The target was a bacterial protein annotated as a nitrite transporter, or possibly one domain of it. Its binding site was built from loops, with a hydrophobic patch bordered by charged and polar groups.

Target sequence: MIDHNKYLAGRYLEGGRVWPFVDCYGLVLEVRRDLGLPDWPEWADIRAGDGSMVEVAGKWFPTLTPCEPEEGALIALYQGSEMRHVGVVVRCGASLEAMEITQKQRTICLPLHRLKRRFVRVEYYK

Starting minibinder, 65 residues: NKKERKEVLEEVKKQNYPDFTEDDVKTIRAIIKALKASGKKKDKKKLKRAKRTLLTIQFAIPYNQ

All structures and outcomes here were computed from a structural model, so they are plausible predictions that no experiment has checked.

At the start, the binder's second and third helices and the loop after its first helix covered target Leu13, Val18 and Phe21. Binder Glu11, Asp24 and Arg49 formed salt bridges with target Arg47, Arg11 and Glu42, respectively. Each variant was made from, and compared with, the best design so far, called the baseline.

The first variant combined I28M and A50I, and was inferior by the score. Met28, in the second helix, still lay against target Phe21, and Ile50, in the third, still met target Val18. However, binder Thr53 lost contact with Phe21, suggesting that the new shapes disturbed the neighboring packing.

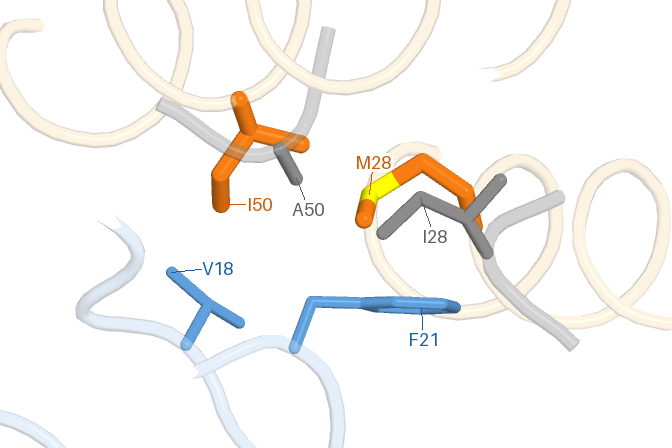
I28M and A50I beside target Val18 and Phe21, with old side chains in gray, new ones in orange and target residues in blue. These views use one predicted model apiece and draw its polar contacts as dashes; some don't hold up in repeat predictions, and the text doesn't count them.

For Y17S with I28Y, the predicted effect was strongly negative. The binder could not be placed reliably, so its new contacts were unknown. Serine removed a loop ring that had rested on target Leu13 and Gln103, while tyrosine may have been too bulky beside target Phe21.

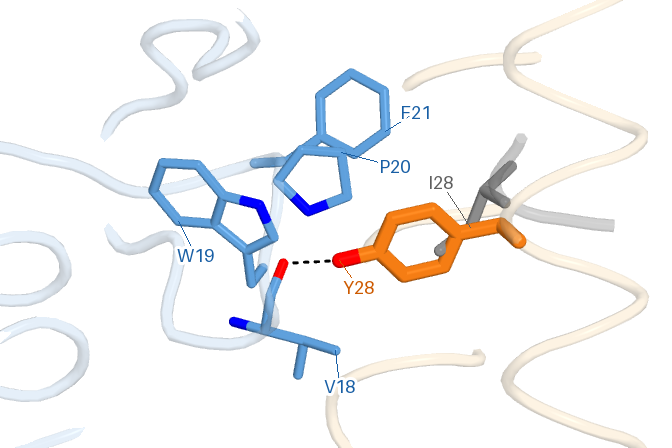
I28Y with target Val18, Trp19, Pro20 and Phe21.

The calculation disfavored D19W with T53M. Loop residue 19 kept its backbone hydrogen bond to target Arg11 and, as tryptophan, also bonded to the target's Gln103 backbone and touched Lys104 and Arg106. Met53, in the third helix, added target Val18 to threonine's partners, Leu13 and Phe21. These richer contacts did not explain the result.

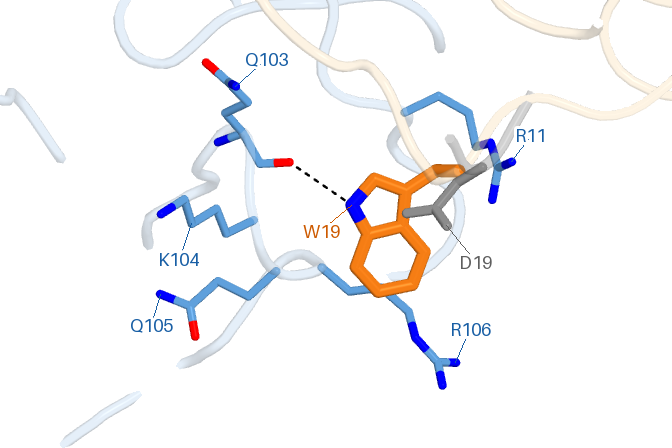
D19W with target Arg11, Gln103, Lys104, Gln105 and Arg106.

Together, I28L and R49V were predicted to impair binding. Leu28 stayed on target Phe21, but position 49, in the third helix, traded its salt bridge with target Glu42 for nonpolar contact with Val18. Binder Arg52 also came near target Arg47, so poorer electrostatics may have contributed.

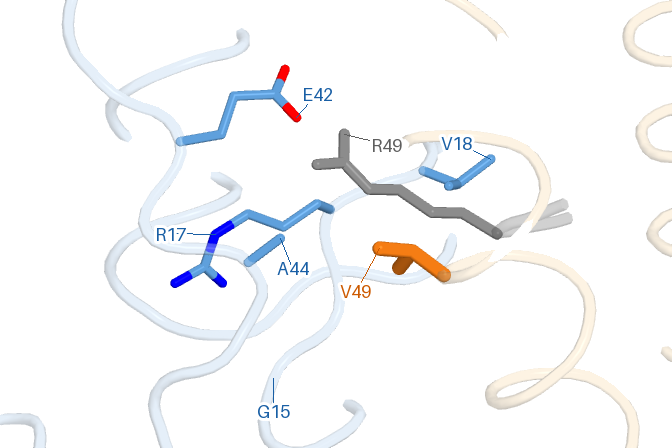
R49V among target Gly15, Arg17, Val18, Glu42 and Ala44.

Pairing I28M with K46G was computed to be unfavorable. Met28 reached target Val18 as well as Phe21, whereas Gly46 only grazed the Val18 that lysine had covered. Glycine may also have destabilized the third helix.

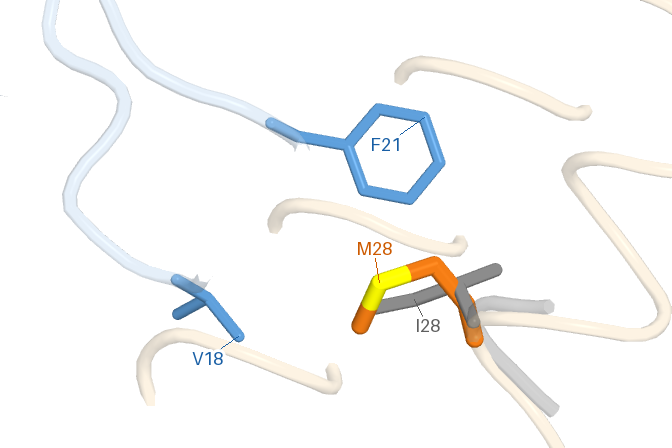
I28M next to target Val18 and Phe21.

The variant carrying Q15G and K26E was inferior by the score. Gln15, in the first helix, had leaned on target Glu14. Glycine lost that contact, and binder Tyr17 lost its hydrogen bond to the Glu14 backbone. Position 26, in the second helix, had no lasting target contact either way, although its charge reversal could still have mattered.

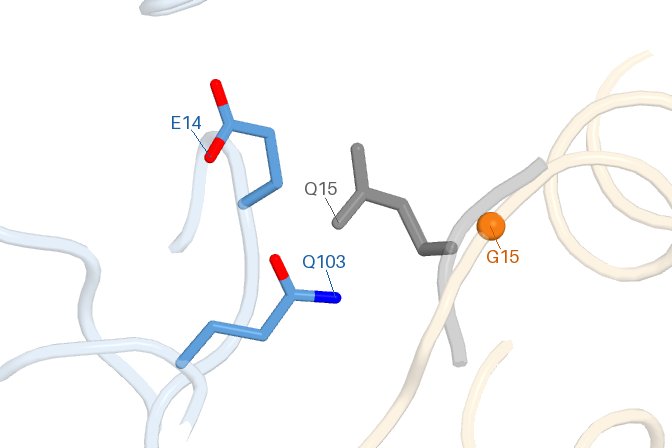
Q15G with target Glu14 and Gln103.

On its own, D24E had a negative predicted effect. Glutamate preserved this second-helix position's salt bridge to target Arg11 and its contact with Phe21, and added packing against Arg11. Binder Arg52 again approached target Arg47, hinting that the longer side chain shifted how the binder sat.

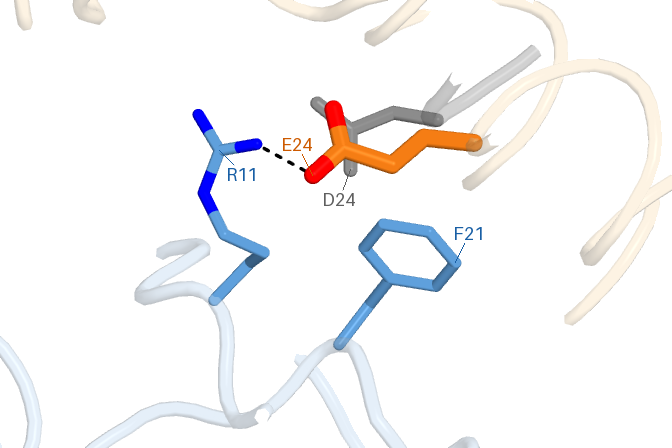
D24E beside target Arg11 and Phe21.

F20Y with R49V was strongly disfavored by the calculation. In the binder's loop, Phe20 had nestled against target Arg11, Leu13 and Phe21. Tyrosine kept Arg11 and hydrogen-bonded to the target's Tyr12 backbone, but left both hydrophobic partners. Val49 again exchanged Glu42 for Val18, and binder Tyr17 lost its hydrogen bond. New contacts elsewhere, including a salt bridge from binder Lys46 to Glu42, apparently did not compensate.

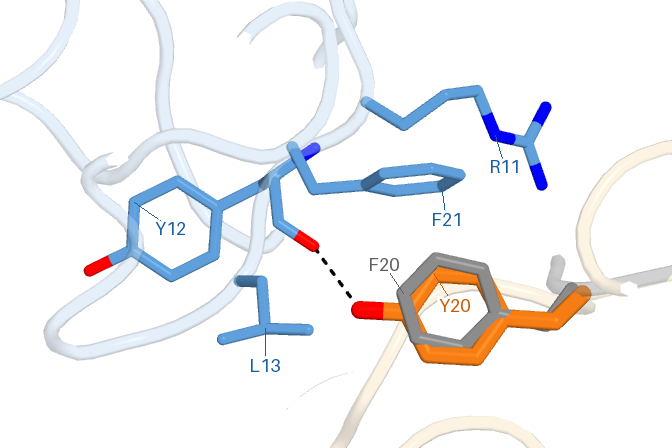
F20Y with target Arg11, Tyr12, Leu13 and Phe21.

The loop replacements P18H and F20L left the score about level. Histidine, like proline, only brushed target Gln103. Leu20 retained target Arg11 but gave up Leu13 and Phe21, so losing those contacts was not necessarily costly.

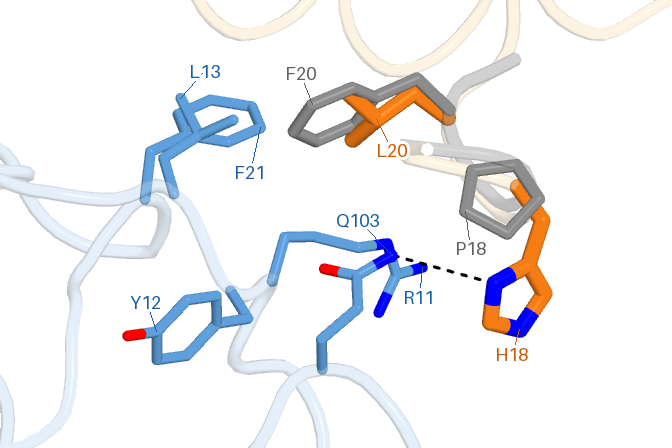
F20L and P18H with target Arg11, Tyr12, Leu13, Phe21 and Gln103.

Combining F20L with R49Q was computed to be roughly neutral. Leu20 made only glancing contacts, and binder Thr53 left target Leu13. Gln49 replaced the salt bridge to target Glu42 with a hydrogen bond, while binder Lys45 and Lys46 both paired with that glutamate and Lys46 bonded to the target's Arg17 backbone. Gains and losses may have cancelled.

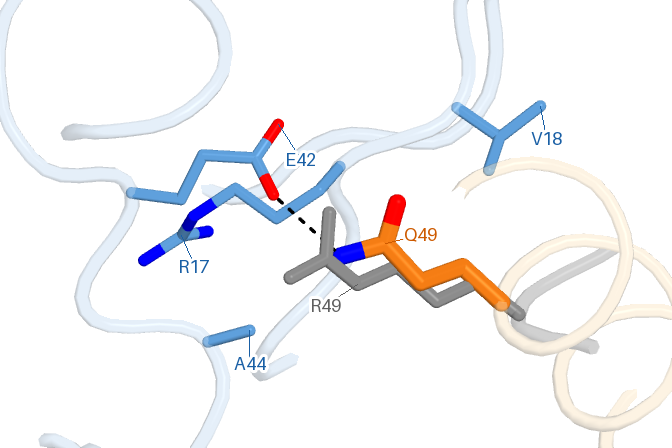
R49Q with target Arg17, Val18, Glu42 and Ala44.

V25A with R49Q was superior by the score, and both replacements entered the baseline. Neither valine nor alanine at position 25, in the second helix, steadily touched the target. Gln49, Lys45 and Lys46 formed the same network around target Glu42 and Arg17, and Thr53 again left Leu13, but this time binder Phe20 was retained. Glutamine plausibly gave the lysines access to Glu42 while remaining a polar partner itself, though neither replacement was tested alone.

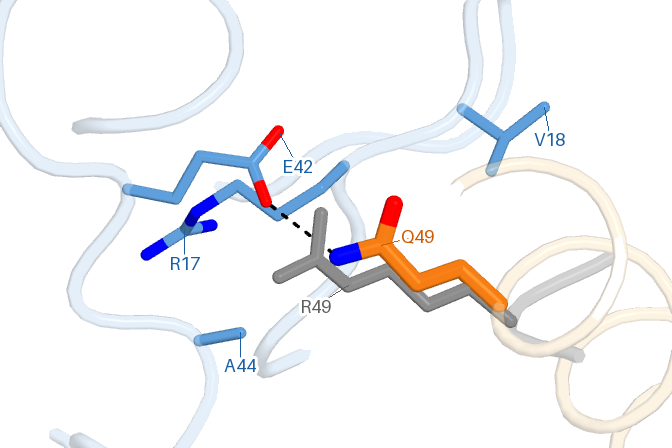
R49Q near target Glu42, with Arg17, Val18 and Ala44 also drawn.

Made on this new baseline, Y17N was predicted to impair binding. The tyrosine had lain against target Tyr12, Leu13 and Gln103 and hydrogen-bonded to the Glu14 backbone. Asparagine merely skimmed Gln103, and was probably too short to do either job.

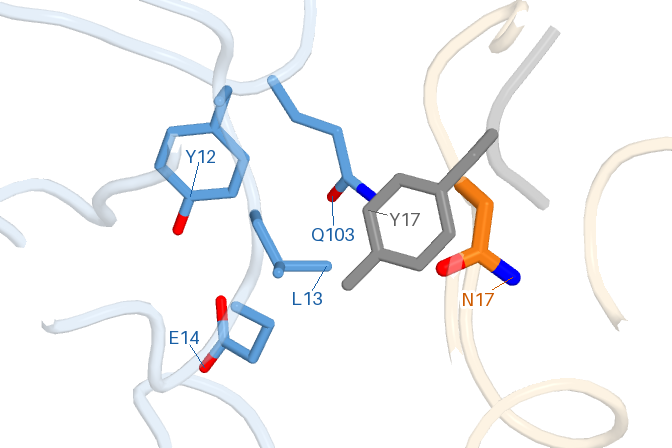
Y17N with target Tyr12, Leu13, Glu14 and Gln103.

I28Y plus K46R was computed to be highly unfavorable. No trustworthy arrangement emerged to show whether arginine could keep lysine's contacts with target Arg17, Val18 and Glu42. Both variants containing Tyr28 behaved this way, which suggested crowding near target Phe21 without proving it.

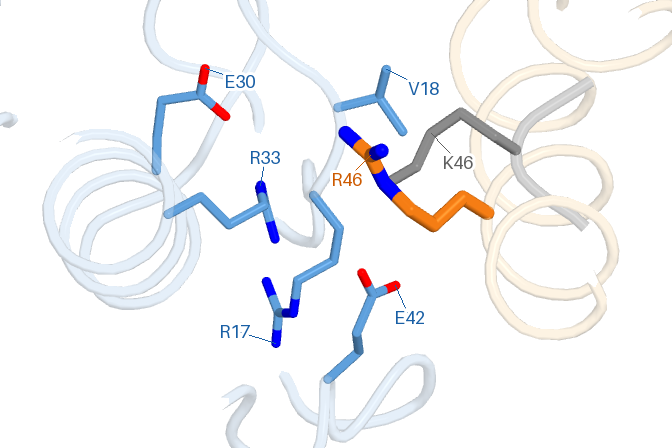
K46R with target Arg17, Val18, Glu30, Arg33 and Glu42.

The calculation was essentially indifferent to T56Y, and the baseline stayed as it was. Both side chains touched target Leu13 from the third helix, and binder Thr53 regained its contact there. The position seemed to accommodate a ring without profiting from it.

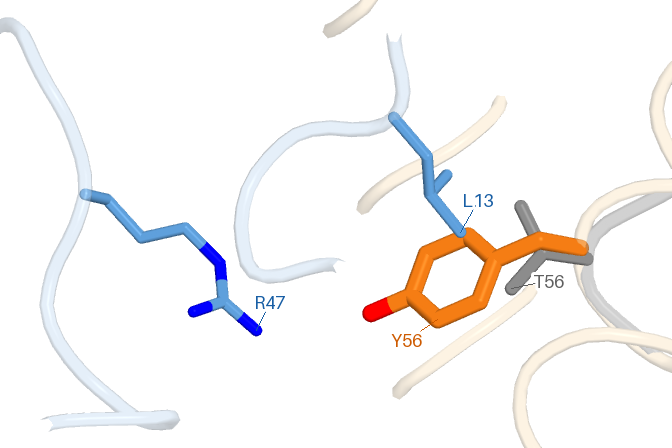
T56Y beside target Leu13 and Arg47.

F20W had a large negative predicted effect. Of phenylalanine's target partners, tryptophan kept Leu13 and lost Arg11 and Phe21. Since the smaller leucine had shed contacts with little apparent penalty, excess bulk was the likelier problem.

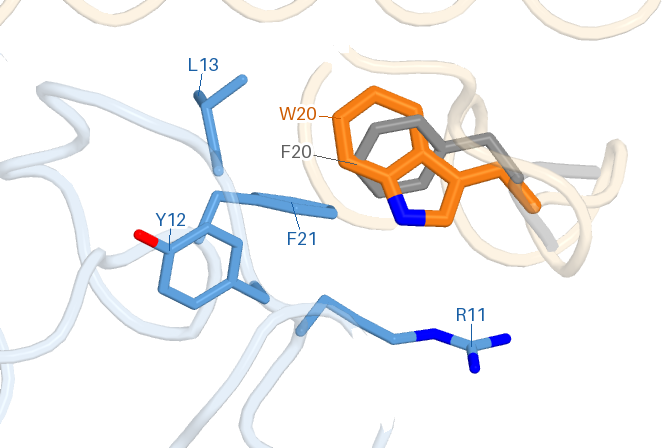
F20W with target Arg11, Tyr12, Leu13 and Phe21.

The third-helix pair T53I and F59L was predicted to improve binding and was carried forward. In the baseline, Thr53 had touched only target Phe21, whereas isoleucine spanned Leu13, Val18 and Phe21. Binder Gln15 gained a backbone hydrogen bond to target Gln103, and binder Ile31 left Val18. Position 59 had no persistent target contact before or after. Isoleucine's compact, nonpolar shape may have suited the patch, but methionine had reached the same residues in a disfavored pair, and neither was tested alone.

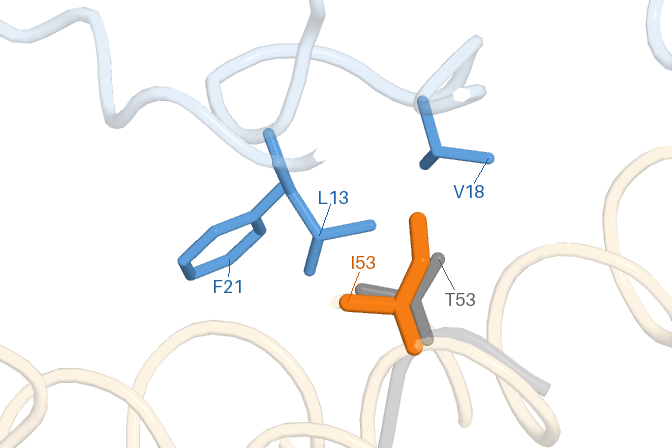
T53I with target Leu13, Val18 and Phe21.

P62A was favored by the calculation and joined the baseline. Neither residue steadily contacted the target from this position late in the third helix. Removing proline may have made the helix more regular, and binder Lys46 no longer sat near the like charge of target Arg33, so the benefit was presumably indirect.

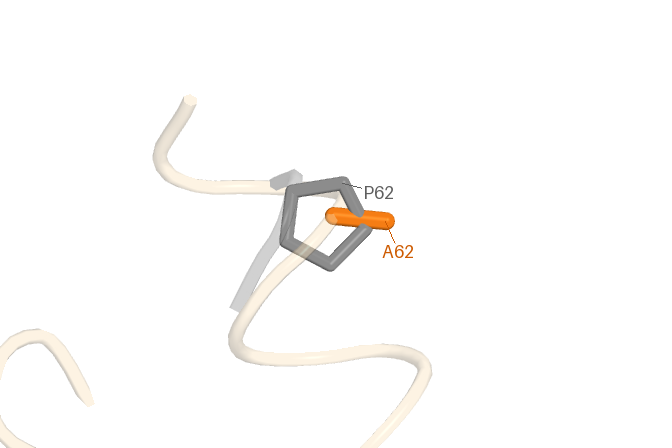
P62A, with no target residue close enough to be drawn.

The best design overall carried V25A, R49Q, T53I, F59L and P62A. It was far superior to the start by the score, and its interface was predicted with confidence.

Final sequence: NKKERKEVLEEVKKQNYPDFTEDDAKTIRAIIKALKASGKKKDKKKLKQAKRILLTIQLAIAYNQ

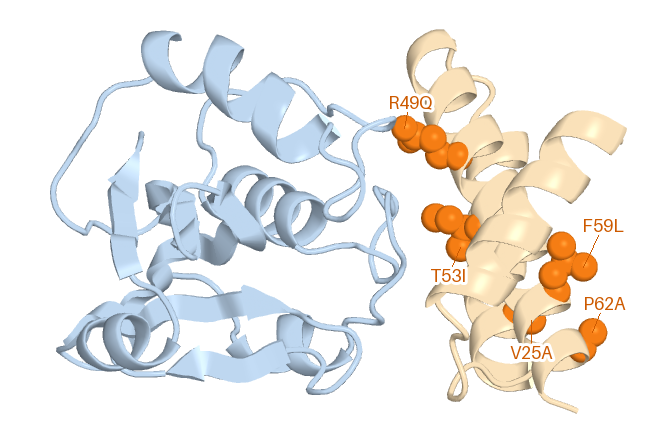
The whole final complex, with the target in pale blue, the binder in pale orange and side chains that differ from the start as orange spheres.

For this target, the predictions favored covering Leu13, Val18 and Phe21 with moderately sized nonpolar side chains: binder Phe20, Ile28, Ile53 and Ile57. Binder position 17 was best as tyrosine, offering both a ring and a hydrogen bond to the target backbone, with Gln15 alongside. At the rim, the preferred design kept binder Asp24 against target Arg11 and binder Glu11 against target Arg47, and met target Glu42 with Lys45, Lys46 and a neutral, polar Gln49. Away from the interface, alanine was favored over proline at position 62.

The calculations argued against rings larger than phenylalanine at position 20, short polar residues at 17 and a longer acid at 24. They also disfavored every replacement tried at 28, valine at 49 and glycine at 15 or 46, although that evidence came only from paired replacements. Extra contacts alone were no guarantee of better predicted binding.